Student: The target is the POTRA domain of DivIB, a cell division protein from Clostridium acetobutylicum, and the binder is an antibody Fv.

Target sequence: FNIKYINVEGNKIIKSDNIIENSKLKKGNNIFYLNLNKYKDNIMQDPYIKNVSIRQKLPNTIDIIVKER

Starting design: VH: QVQLVQSGAEVKKPGSSVKVSCKASGGIFDNLIASWVRQAPGQGLEWMGGIRATLGIINYAQKFQGRVTITADESTSTAYMELSSLRSEDTAVYYCARLNPNIVPLDDYINKQLEIWGQGTTVTVSS VL: QSALTQPASVSASPGQSITISCTGTSSDVENLKDVSWYQQHPGKAPKLLIFDDFLRPSGVSHRFSGSKSGNTASLTISGLQAEDEADYYCSSDGKNYTRVFGTGTKVTVL

Co-folded model of the target and the binder:
Amino acid sequence: FNIKYINVEGNKIIKSDNIIENSKLKKGNNIFYLNLNKYKDNIMQDPYIKNVSIRQKLPNTIDIIVKER
Amino acid sequence: QVQLVQSGAEVKKPGSSVKVSCKASGGIFDNLIASWVRQAPGQGLEWMGGIRATLGIINYAQKFQGRVTITADESTSTAYMELSSLRSEDTAVYYCARLNPNIVPLDDYINKQLEIWGQGTTVTVSS
Amino acid sequence: QSALTQPASVSASPGQSITISCTGTSSDVENLKDVSWYQQHPGKAPKLLIFDDFLRPSGVSHRFSGSKSGNTASLTISGLQAEDEADYYCSSDGKNYTRVFGTGTKVTVL
Repeated sequence: FNIKYINVEGNKIIKSDNIIENSKLKKGNNIFYLNLNKYKDNIMQDPYIKNVSIRQKLPNTIDIIVKER
Repeated sequence: QVQLVQSGAEVKKPGSSVKVSCKASGGIFDNLIASWVRQAPGQGLEWMGGIRATLGIINYAQKFQGRVTITADESTSTAYMELSSLRSEDTAVYYCARLNPNIVPLDDYINKQLEIWGQGTTVTVSS
Repeated sequence: QSALTQPASVSASPGQSITISCTGTSSDVENLKDVSWYQQHPGKAPKLLIFDDFLRPSGVSHRFSGSKSGNTASLTISGLQAEDEADYYCSSDGKNYTRVFGTGTKVTVL
């Protein structure tokens, strides 16, 4: 099960493409072997992001939910 | 609610061109993606092409290559499809469609999951 | 000849199950990939039922299921209801980052 889609919610000002780029998530990564804490930490480097939640949505989607400051 | 709102019906003469607009509203559109699909009266769906403007990706069905031009204006969240050298068989309803704007596809191919559709634009080509 | 062929029509009684086939018929769609299915009622825009061969968007009834084997995809409608009377289209990848729609199937509920 490789990642094909990223669903991004909760952003109002920060663009979804920027969140995905900063996360370092790549297409084709196997969804079962992801280190989600790594990607959370990468996203949290943006000072305008208060919280992030990442979860798997099988078979091919990652849900990223952010809260902006 | 996410919406695609298309420009109004048009009546055109053979040999002319038509340009249909498709404006996205009701959500955050940080990527401008649109696919164009037409349907002649009593006929099936026909994929014409698509655009992912932020990545500079434009693809056309071979049948329309050379007659169709798909463009976008990111500042207005509006996609356009222009079809030139019109003839009577181009009479159809023209739809724009896209995937859910919360979903970002990681490949460059964008025309697979058309969840959001415009209302359609009727183009009639007659003498 | 269209690159994706579907039966022109299928009919059944309420409560029955039907299956609509979608078969690649040219070198442009020799191996179906990322099959989607759309429902279209008269005068309406198409509605996405299935994407990525078998996945349902949120809000689409579990009565709709997709499958694929070889160069043939299938949409199954179980528990057929009157509102299922519509046209149905498959689509698949074509060459060079294109999409192709199937020829369409009219479903009639008897």

Which site are we looking at?

Tutor: It takes in a target strand from Tyr5 to Glu9, a helix carrying Ser16, Asp17 and Ile20, nearby lysine-rich loops, and the stretch from Pro59 to Thr61. All structures and outcomes here are computed, not measured. Binder residues are labelled heavy or light, and numbering runs sequentially along each chain.

Student: The first trial makes heavy Leu55→Lys and Ile103→Leu. Where does it land relative to the start?

Tutor: Above it in predicted binding. The start has no reliable placement on the target, but this variant does. Heavy Leu103, in CDR-H3, rests against target Asn7, while heavy Lys55, in CDR-H2, grazes target Asp17. A better-fitting shape or a positive charge near an acid could explain the gain. Both changes enter the working design.

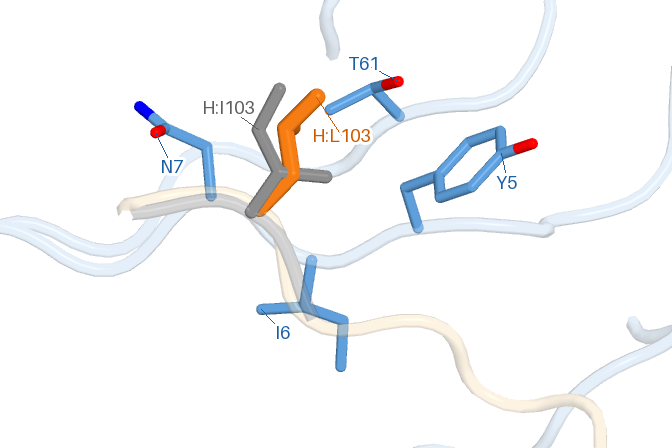
Heavy Ile103→Leu near target Tyr5 and Asn7, with the old side chain gray, the new one orange and target residues blue. Each close-up shows one of several predicted models, with close polar atoms joined by dashes; the discussion ignores those that don't recur across predictions.

Student: Do heavy Ile28→Leu and Val104→Thr, with light Asp52→Glu, reduce affinity?

Tutor: Yes, predicted affinity falls sharply, and the placement becomes uncertain. In the working design, heavy Ile28 touches target Lys12, and heavy Val104 pairs its backbone with target Ile6 while leaning on Ile20. Light Asp52 forms a salt bridge with target Lys4 and hydrogen bonds to Tyr5 and Asn60. Threonine puts a hydroxyl in a greasy spot, and the longer glutamate may strain that polar network, but no single change is isolated.

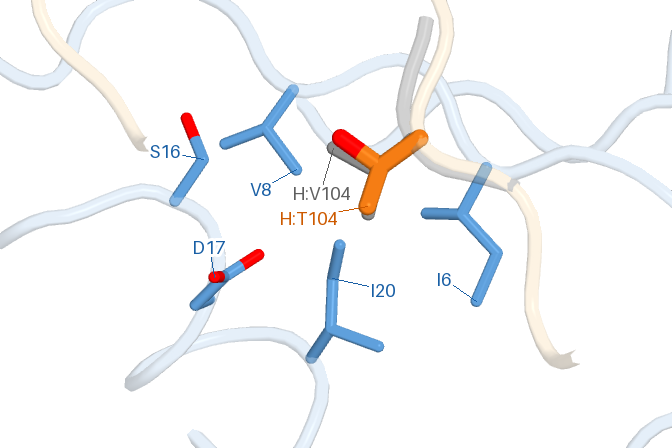
Heavy Val104→Thr, with target Ile6, Val8 and Ile20.

Student: Any binding benefit from heavy Val104→Phe and Asn111→Gly?

Tutor: No predicted benefit, no harm. Heavy Phe104 retains valine's contacts and also reaches target Val8 and Ser16. Heavy position 111 has no lasting contact either way. The ring may add little here, or glycine's flexibility may cancel a gain. Neither change is kept.

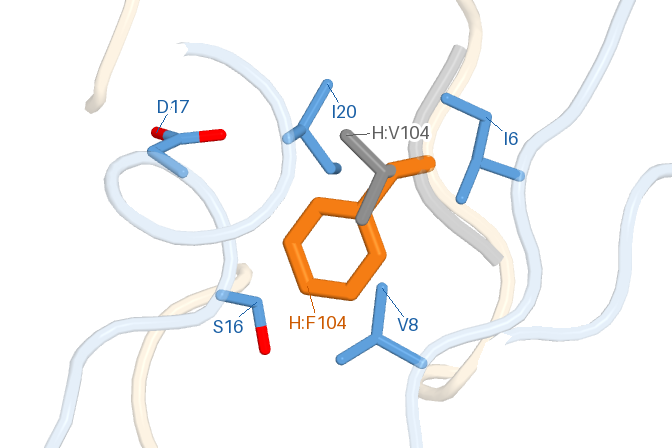
Heavy Val104→Phe, with target Ile6, Val8, Ser16 and Ile20.

Student: Where does heavy Val104→Phe with Lys112→Pro land relative to the working design?

Tutor: Far below it in the prediction, with no dependable binding mode. Heavy Lys112 only brushes target Tyr5, so little direct contact is at stake. Since the previous trial tolerates phenylalanine, suspicion falls on proline, which restricts the backbone and may bend CDR-H3 out of shape.

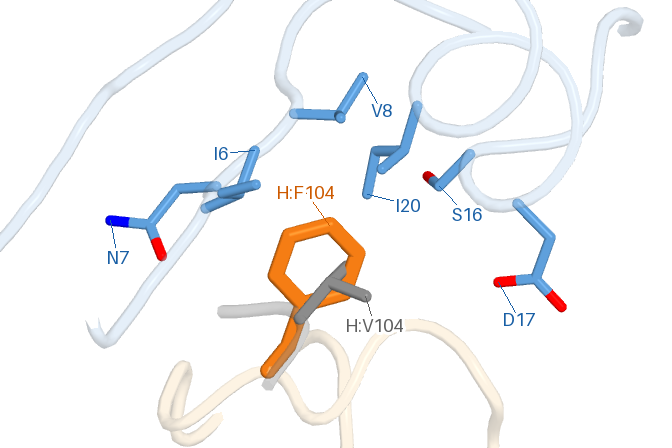
Heavy Val104→Phe, with target Ile6, Asn7, Val8 and Ile20.

Student: Do heavy Asn100→Pro and Ile110→Pro reduce affinity?

Tutor: No, predicted affinity rises greatly. Neither position makes steady contact before or after. Elsewhere, heavy Phe29 gains contact with target Ile13, and heavy Gln113 loses a hydrogen bond to target Tyr5, which hardly explains so large a gain. Perhaps prolines at these particular positions hold CDR-H3 near its binding shape. Both join the working design.

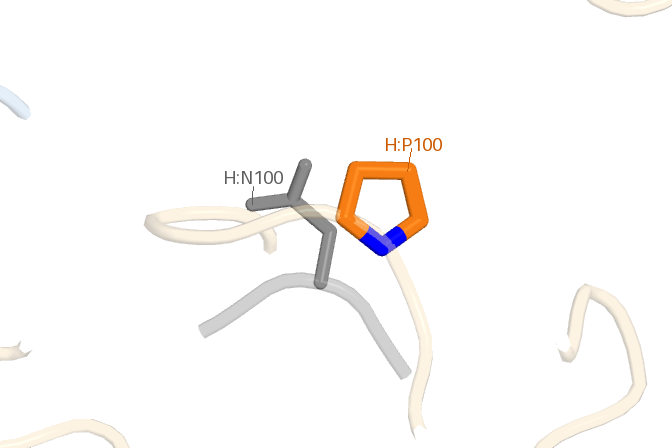
Heavy Asn100→Pro, with no target residue close enough to be drawn.

Student: Any benefit from heavy Tyr109→Asn and Glu115→Pro?

Tutor: Predicted binding is about level. Neither position engages the target in either form. Heavy Gln113 regains its hydrogen bond to target Tyr5 without evident advantage, so the working design stands.

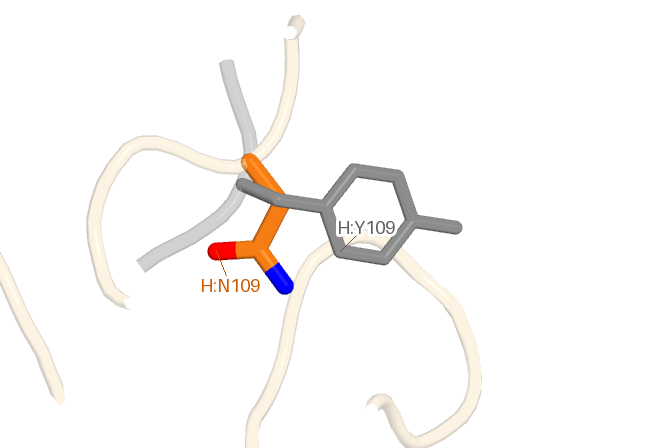
Heavy Tyr109→Asn, with no target residue within drawing range.

Student: Where does heavy Phe29→Val with Val104→Phe land?

Tutor: Far below the working design in modelled binding, and it has no trustworthy placement. Heavy Phe29, in CDR-H1, lies across target Asn11, Lys12, Ile13 and Lys15. Valine is probably too short to cover that loop, and the larger residue at heavy 104 doesn't compensate.

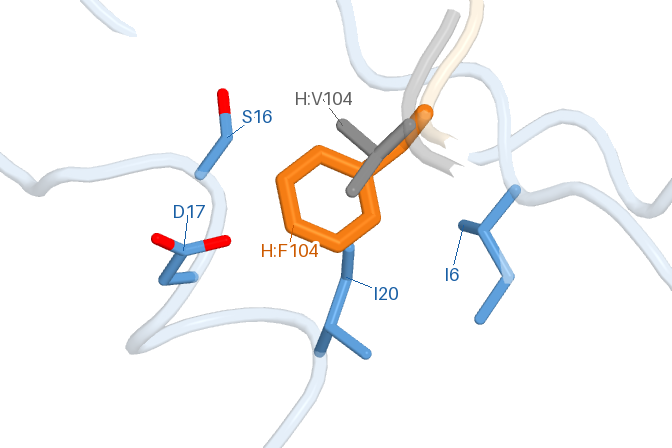
Heavy Val104→Phe laid onto the earlier design's pose, with target Ile6, Ser16 and Ile20.

Student: Does heavy Val104→Phe with light Leu55→Gly weaken binding?

Tutor: Yes, expected affinity drops steeply, and the pose is unresolved. Light Leu55, in CDR-L2, sits against target Pro59 in the working design. Glycine removes that nonpolar side chain and loosens the backbone, making it the likelier cause.

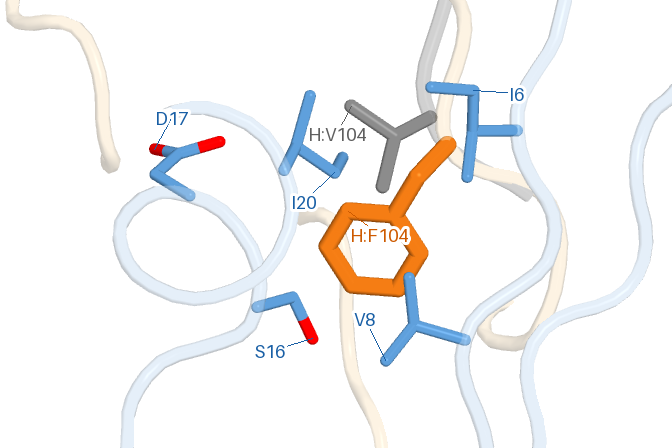
Heavy Val104→Phe overlaid on the earlier pose, with target Ile6, Val8 and Ile20.

Student: Any benefit from heavy Val104→Phe and Tyr109→Asn, with light Lys33→Glu?

Tutor: Yes, a predicted benefit. Heavy Phe104 keeps the backbone bond to target Ile6 and spans Val8, Ser16 and Ile20, touching both strand and helix. Heavy Arg52 gains a salt bridge to target Asp17, while heavy Asp30 loses contact with target Lys15. The other two changed positions make no steady contact, though light Glu33 might suit this lysine-rich target from a distance. The credit can't be divided, and all three are carried forward.

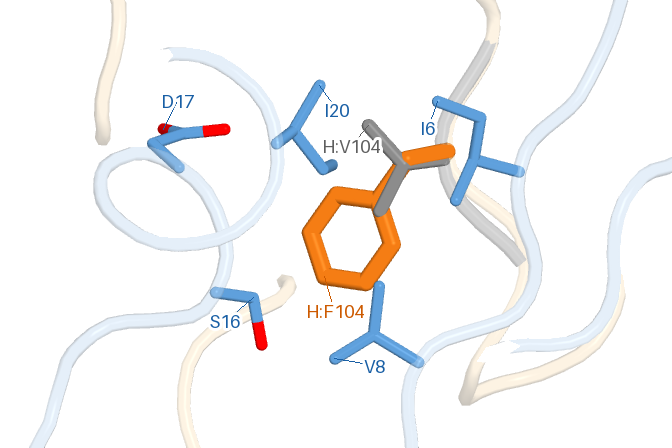
Heavy Val104→Phe, with target Val8, Ser16, Asp17 and Ile20.

Student: Where does heavy Leu106→His with light Asp34→Ser land?

Tutor: Far lower in predicted binding, with no convincing pose. Heavy Leu106 nestles among target Ile3, Lys4, Ile6 and Lys27 and pairs its backbone with Lys4. Isoleucines and lysine stems offer a nonpolar surface that probably suits histidine poorly. Serine also removes the charge behind light Asp34's salt bridge to target Lys4. Either could be responsible.

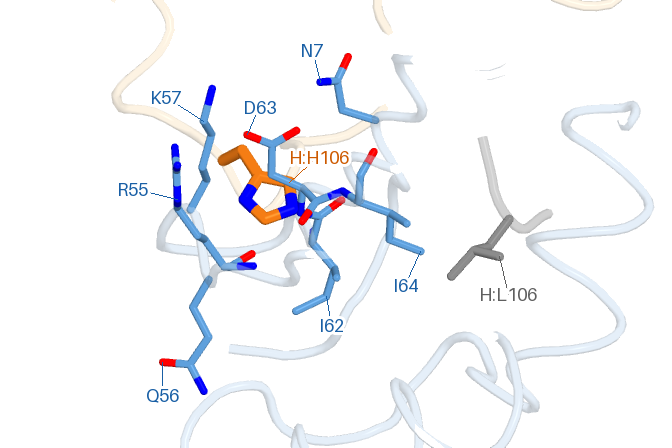
Heavy Leu106→His laid onto the earlier pose, with target Asn7, Arg55, Lys57 and Ile62.

Student: Do heavy Lys55→Arg, Asp107→Trp and Lys112→Trp reduce affinity?

Tutor: Yes, computed affinity falls a long way, and the binder can't be placed reliably. Heavy Asp107 lies against target Lys27, while heavy Lys55 and Lys112 only skim target Asp17 and Tyr5, respectively. Two tryptophans may crowd CDR-H3, and one replaces an acid beside a target lysine.

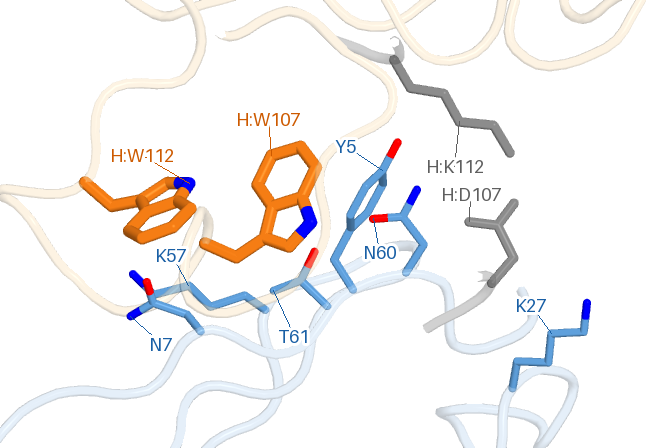
Heavy Asp107→Trp and Lys112→Trp overlaid on the earlier pose, with target Tyr5, Lys27 and Asn60.

Student: Any benefit from heavy Asp30→Ile, Asn102→Leu and Leu106→Tyr?

Tutor: None. The set is a large predicted liability and leaves the pose in doubt. Isoleucine can't supply side-chain hydrogen bonds to target Ser16 as heavy Asp30 does. Heavy Asn102 pairs its backbone with target Val8 and touches Glu9, a charged neighbour that may disfavor leucine. Tyrosine may also overfill the space around heavy 106.

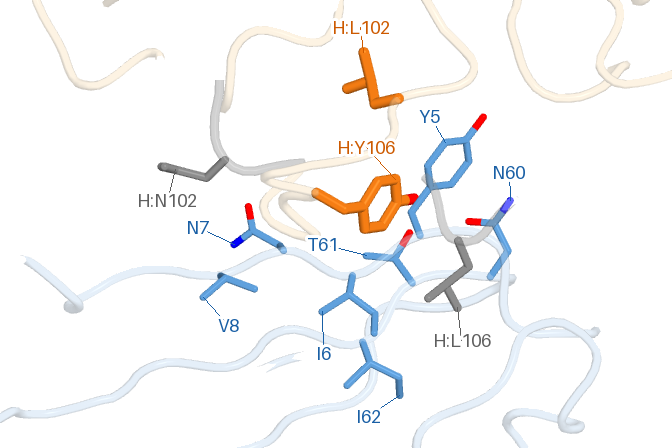
Heavy Leu106→Tyr and Asn102→Leu laid onto the earlier pose, with target Tyr5, Ile6, Asn7 and Val8.

Student: Where does heavy Asn102→Ile with light Asp34→Glu land?

Tutor: Below the working design in predicted binding. Heavy Ile102 keeps the contacts with target Val8 and Glu9 and adds Asn7. Light Glu34 preserves the salt bridge to target Lys4, and both it and heavy Gln113 gain hydrogen bonds to target Tyr5. These contacts don't explain the decline, which shows that touching more is no guarantee of a better prediction.

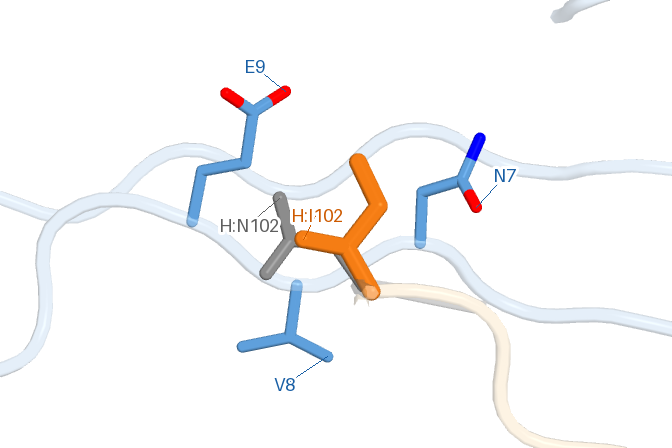
Heavy Asn102→Ile, with target Asn7, Val8 and Glu9.

Student: Do heavy Leu103→Ile and Phe104→Val reduce affinity?

Tutor: Yes, modelled affinity decreases. Both restore starting residues. Heavy Ile103 touches target Tyr5 and Asn7 as leucine does, but heavy Val104 gives up target Val8 and Ser16. Heavy Asp30 recovers its contact with target Lys15. Losing the ring's reach is a plausible cause, although isoleucine's different branching may contribute.

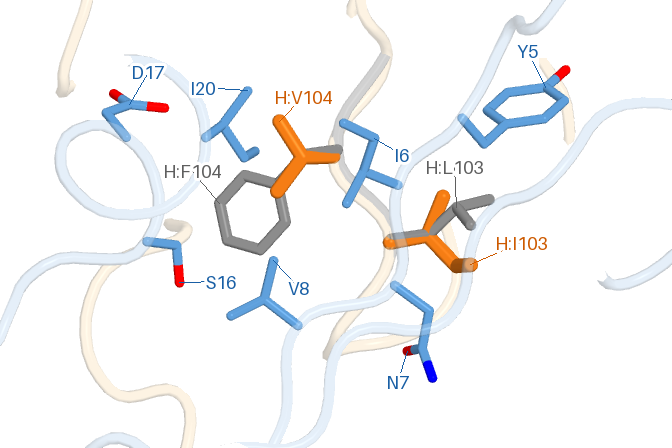
Heavy Phe104→Val and Leu103→Ile, with target Tyr5, Asn7, Val8 and Ile20.

Student: Any benefit from heavy Phe29→Tyr, Leu99→Ile and Phe104→Met?

Tutor: None, they are a predicted liability. Heavy Tyr29 only grazes target Lys12, where phenylalanine covers Asn11 through Ile13, so the added hydroxyl may fit poorly. Heavy Met104 holds target Ile6 and Ile20 but loses Val8 and Ser16. Heavy Ile99 sits more firmly against target Tyr5, apparently without making up the difference.

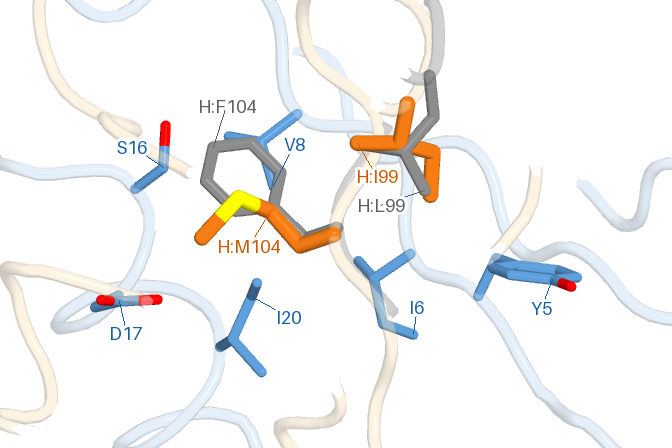
Heavy Phe104→Met and Leu99→Ile, with target Tyr5, Val8, Ser16 and Ile20.

Student: Where does heavy Phe29→Val with Phe104→Leu land?

Tutor: Below the working design in the prediction. Heavy Val29 has no lasting hold on the target loop, though here a pose survives. Heavy Leu104 retains target Ile6, Ser16 and Ile20 but misses Val8. Heavy Asp30 adds a hydrogen bond to target Asn11, and heavy Leu99 settles against target Tyr5, yet these seem not to replace the two rings.

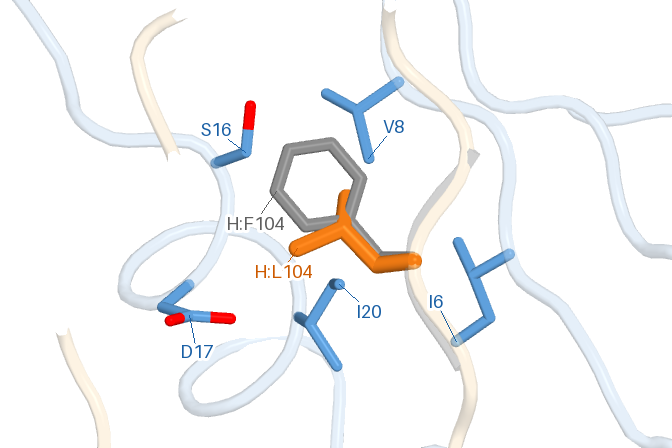
Heavy Phe104→Leu, with target Ile6, Val8, Ser16 and Ile20.

Student: Do heavy Phe29→Leu and Arg52→Val reduce affinity?

Tutor: Yes, predicted affinity drops greatly, and no clear pose remains. Valine can't form heavy Arg52's salt bridge with target Asp17, and leucine offers less surface than heavy Phe29 to target Asn11, Lys12 and Ile13. Either loss, or both, could account for it.

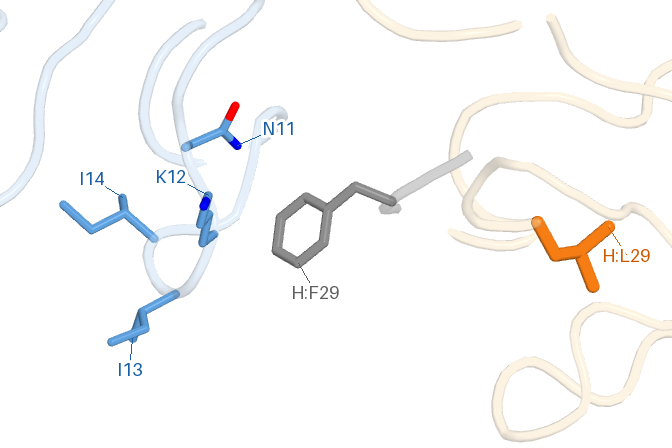
Heavy Phe29→Leu overlaid on the earlier pose, with target Asn11, Lys12, Ile13 and Ile14.

Student: Which design comes out best overall?

Tutor: The working design from the ninth trial, which has a confidently modelled interface and is predicted to bind far better than the start. It carries heavy Leu55→Lys, Asn100→Pro, Ile103→Leu, Val104→Phe, Tyr109→Asn and Ile110→Pro, plus light Lys33→Glu.

Final design: VH: QVQLVQSGAEVKKPGSSVKVSCKASGGIFDNLIASWVRQAPGQGLEWMGGIRATKGIINYAQKFQGRVTITADESTSTAYMELSSLRSEDTAVYYCARLPPNLFPLDDNPNKQLEIWGQGTTVTVSS VL: QSALTQPASVSASPGQSITISCTGTSSDVENLEDVSWYQQHPGKAPKLLIFDDFLRPSGVSHRFSGSKSGNTASLTISGLQAEDEADYYCSSDGKNYTRVFGTGTKVTVL

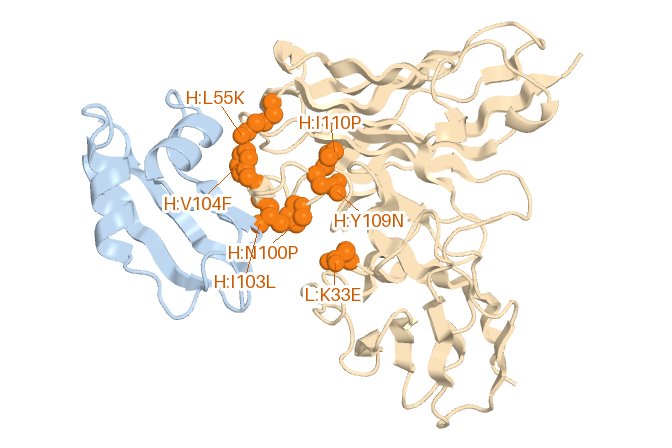
The whole final complex, with the target pale blue, the binder pale orange and side chains that differ from the start as orange spheres.

Student: So what does this target want from a binder?

Tutor: The predictions favor a CDR-H3 that runs along the target strand, with heavy 102, 104 and 106 bonding backbone to backbone with target Val8, Ile6 and Lys4. On the heavy chain, they favor a small polar asparagine at 102, leucines at 103 and 106, and a phenylalanine at 104 reaching between strand and helix. Prolines at heavy 100 and 110 are favored as a pair, perhaps for shaping the loop.

Around that core, heavy Phe29 covers the target loop at Lys12, and light Leu55 meets target Pro59. Polar partners complete the fit: heavy Asp30 for target Ser16, heavy Arg52 and Thr54 for target Asp17, heavy Asp107 beside target Lys27, and light Asp34 and Asp52 for target Lys4.

Because the changes come in groups, the cautions are inferences. The predictions disfavor variants that replace either phenylalanine, remove or lengthen the salt-bridging side chains, strip light Leu55, put a polar or bulky ring at heavy 106, or introduce tryptophans at heavy 107 and 112 or proline at heavy 112.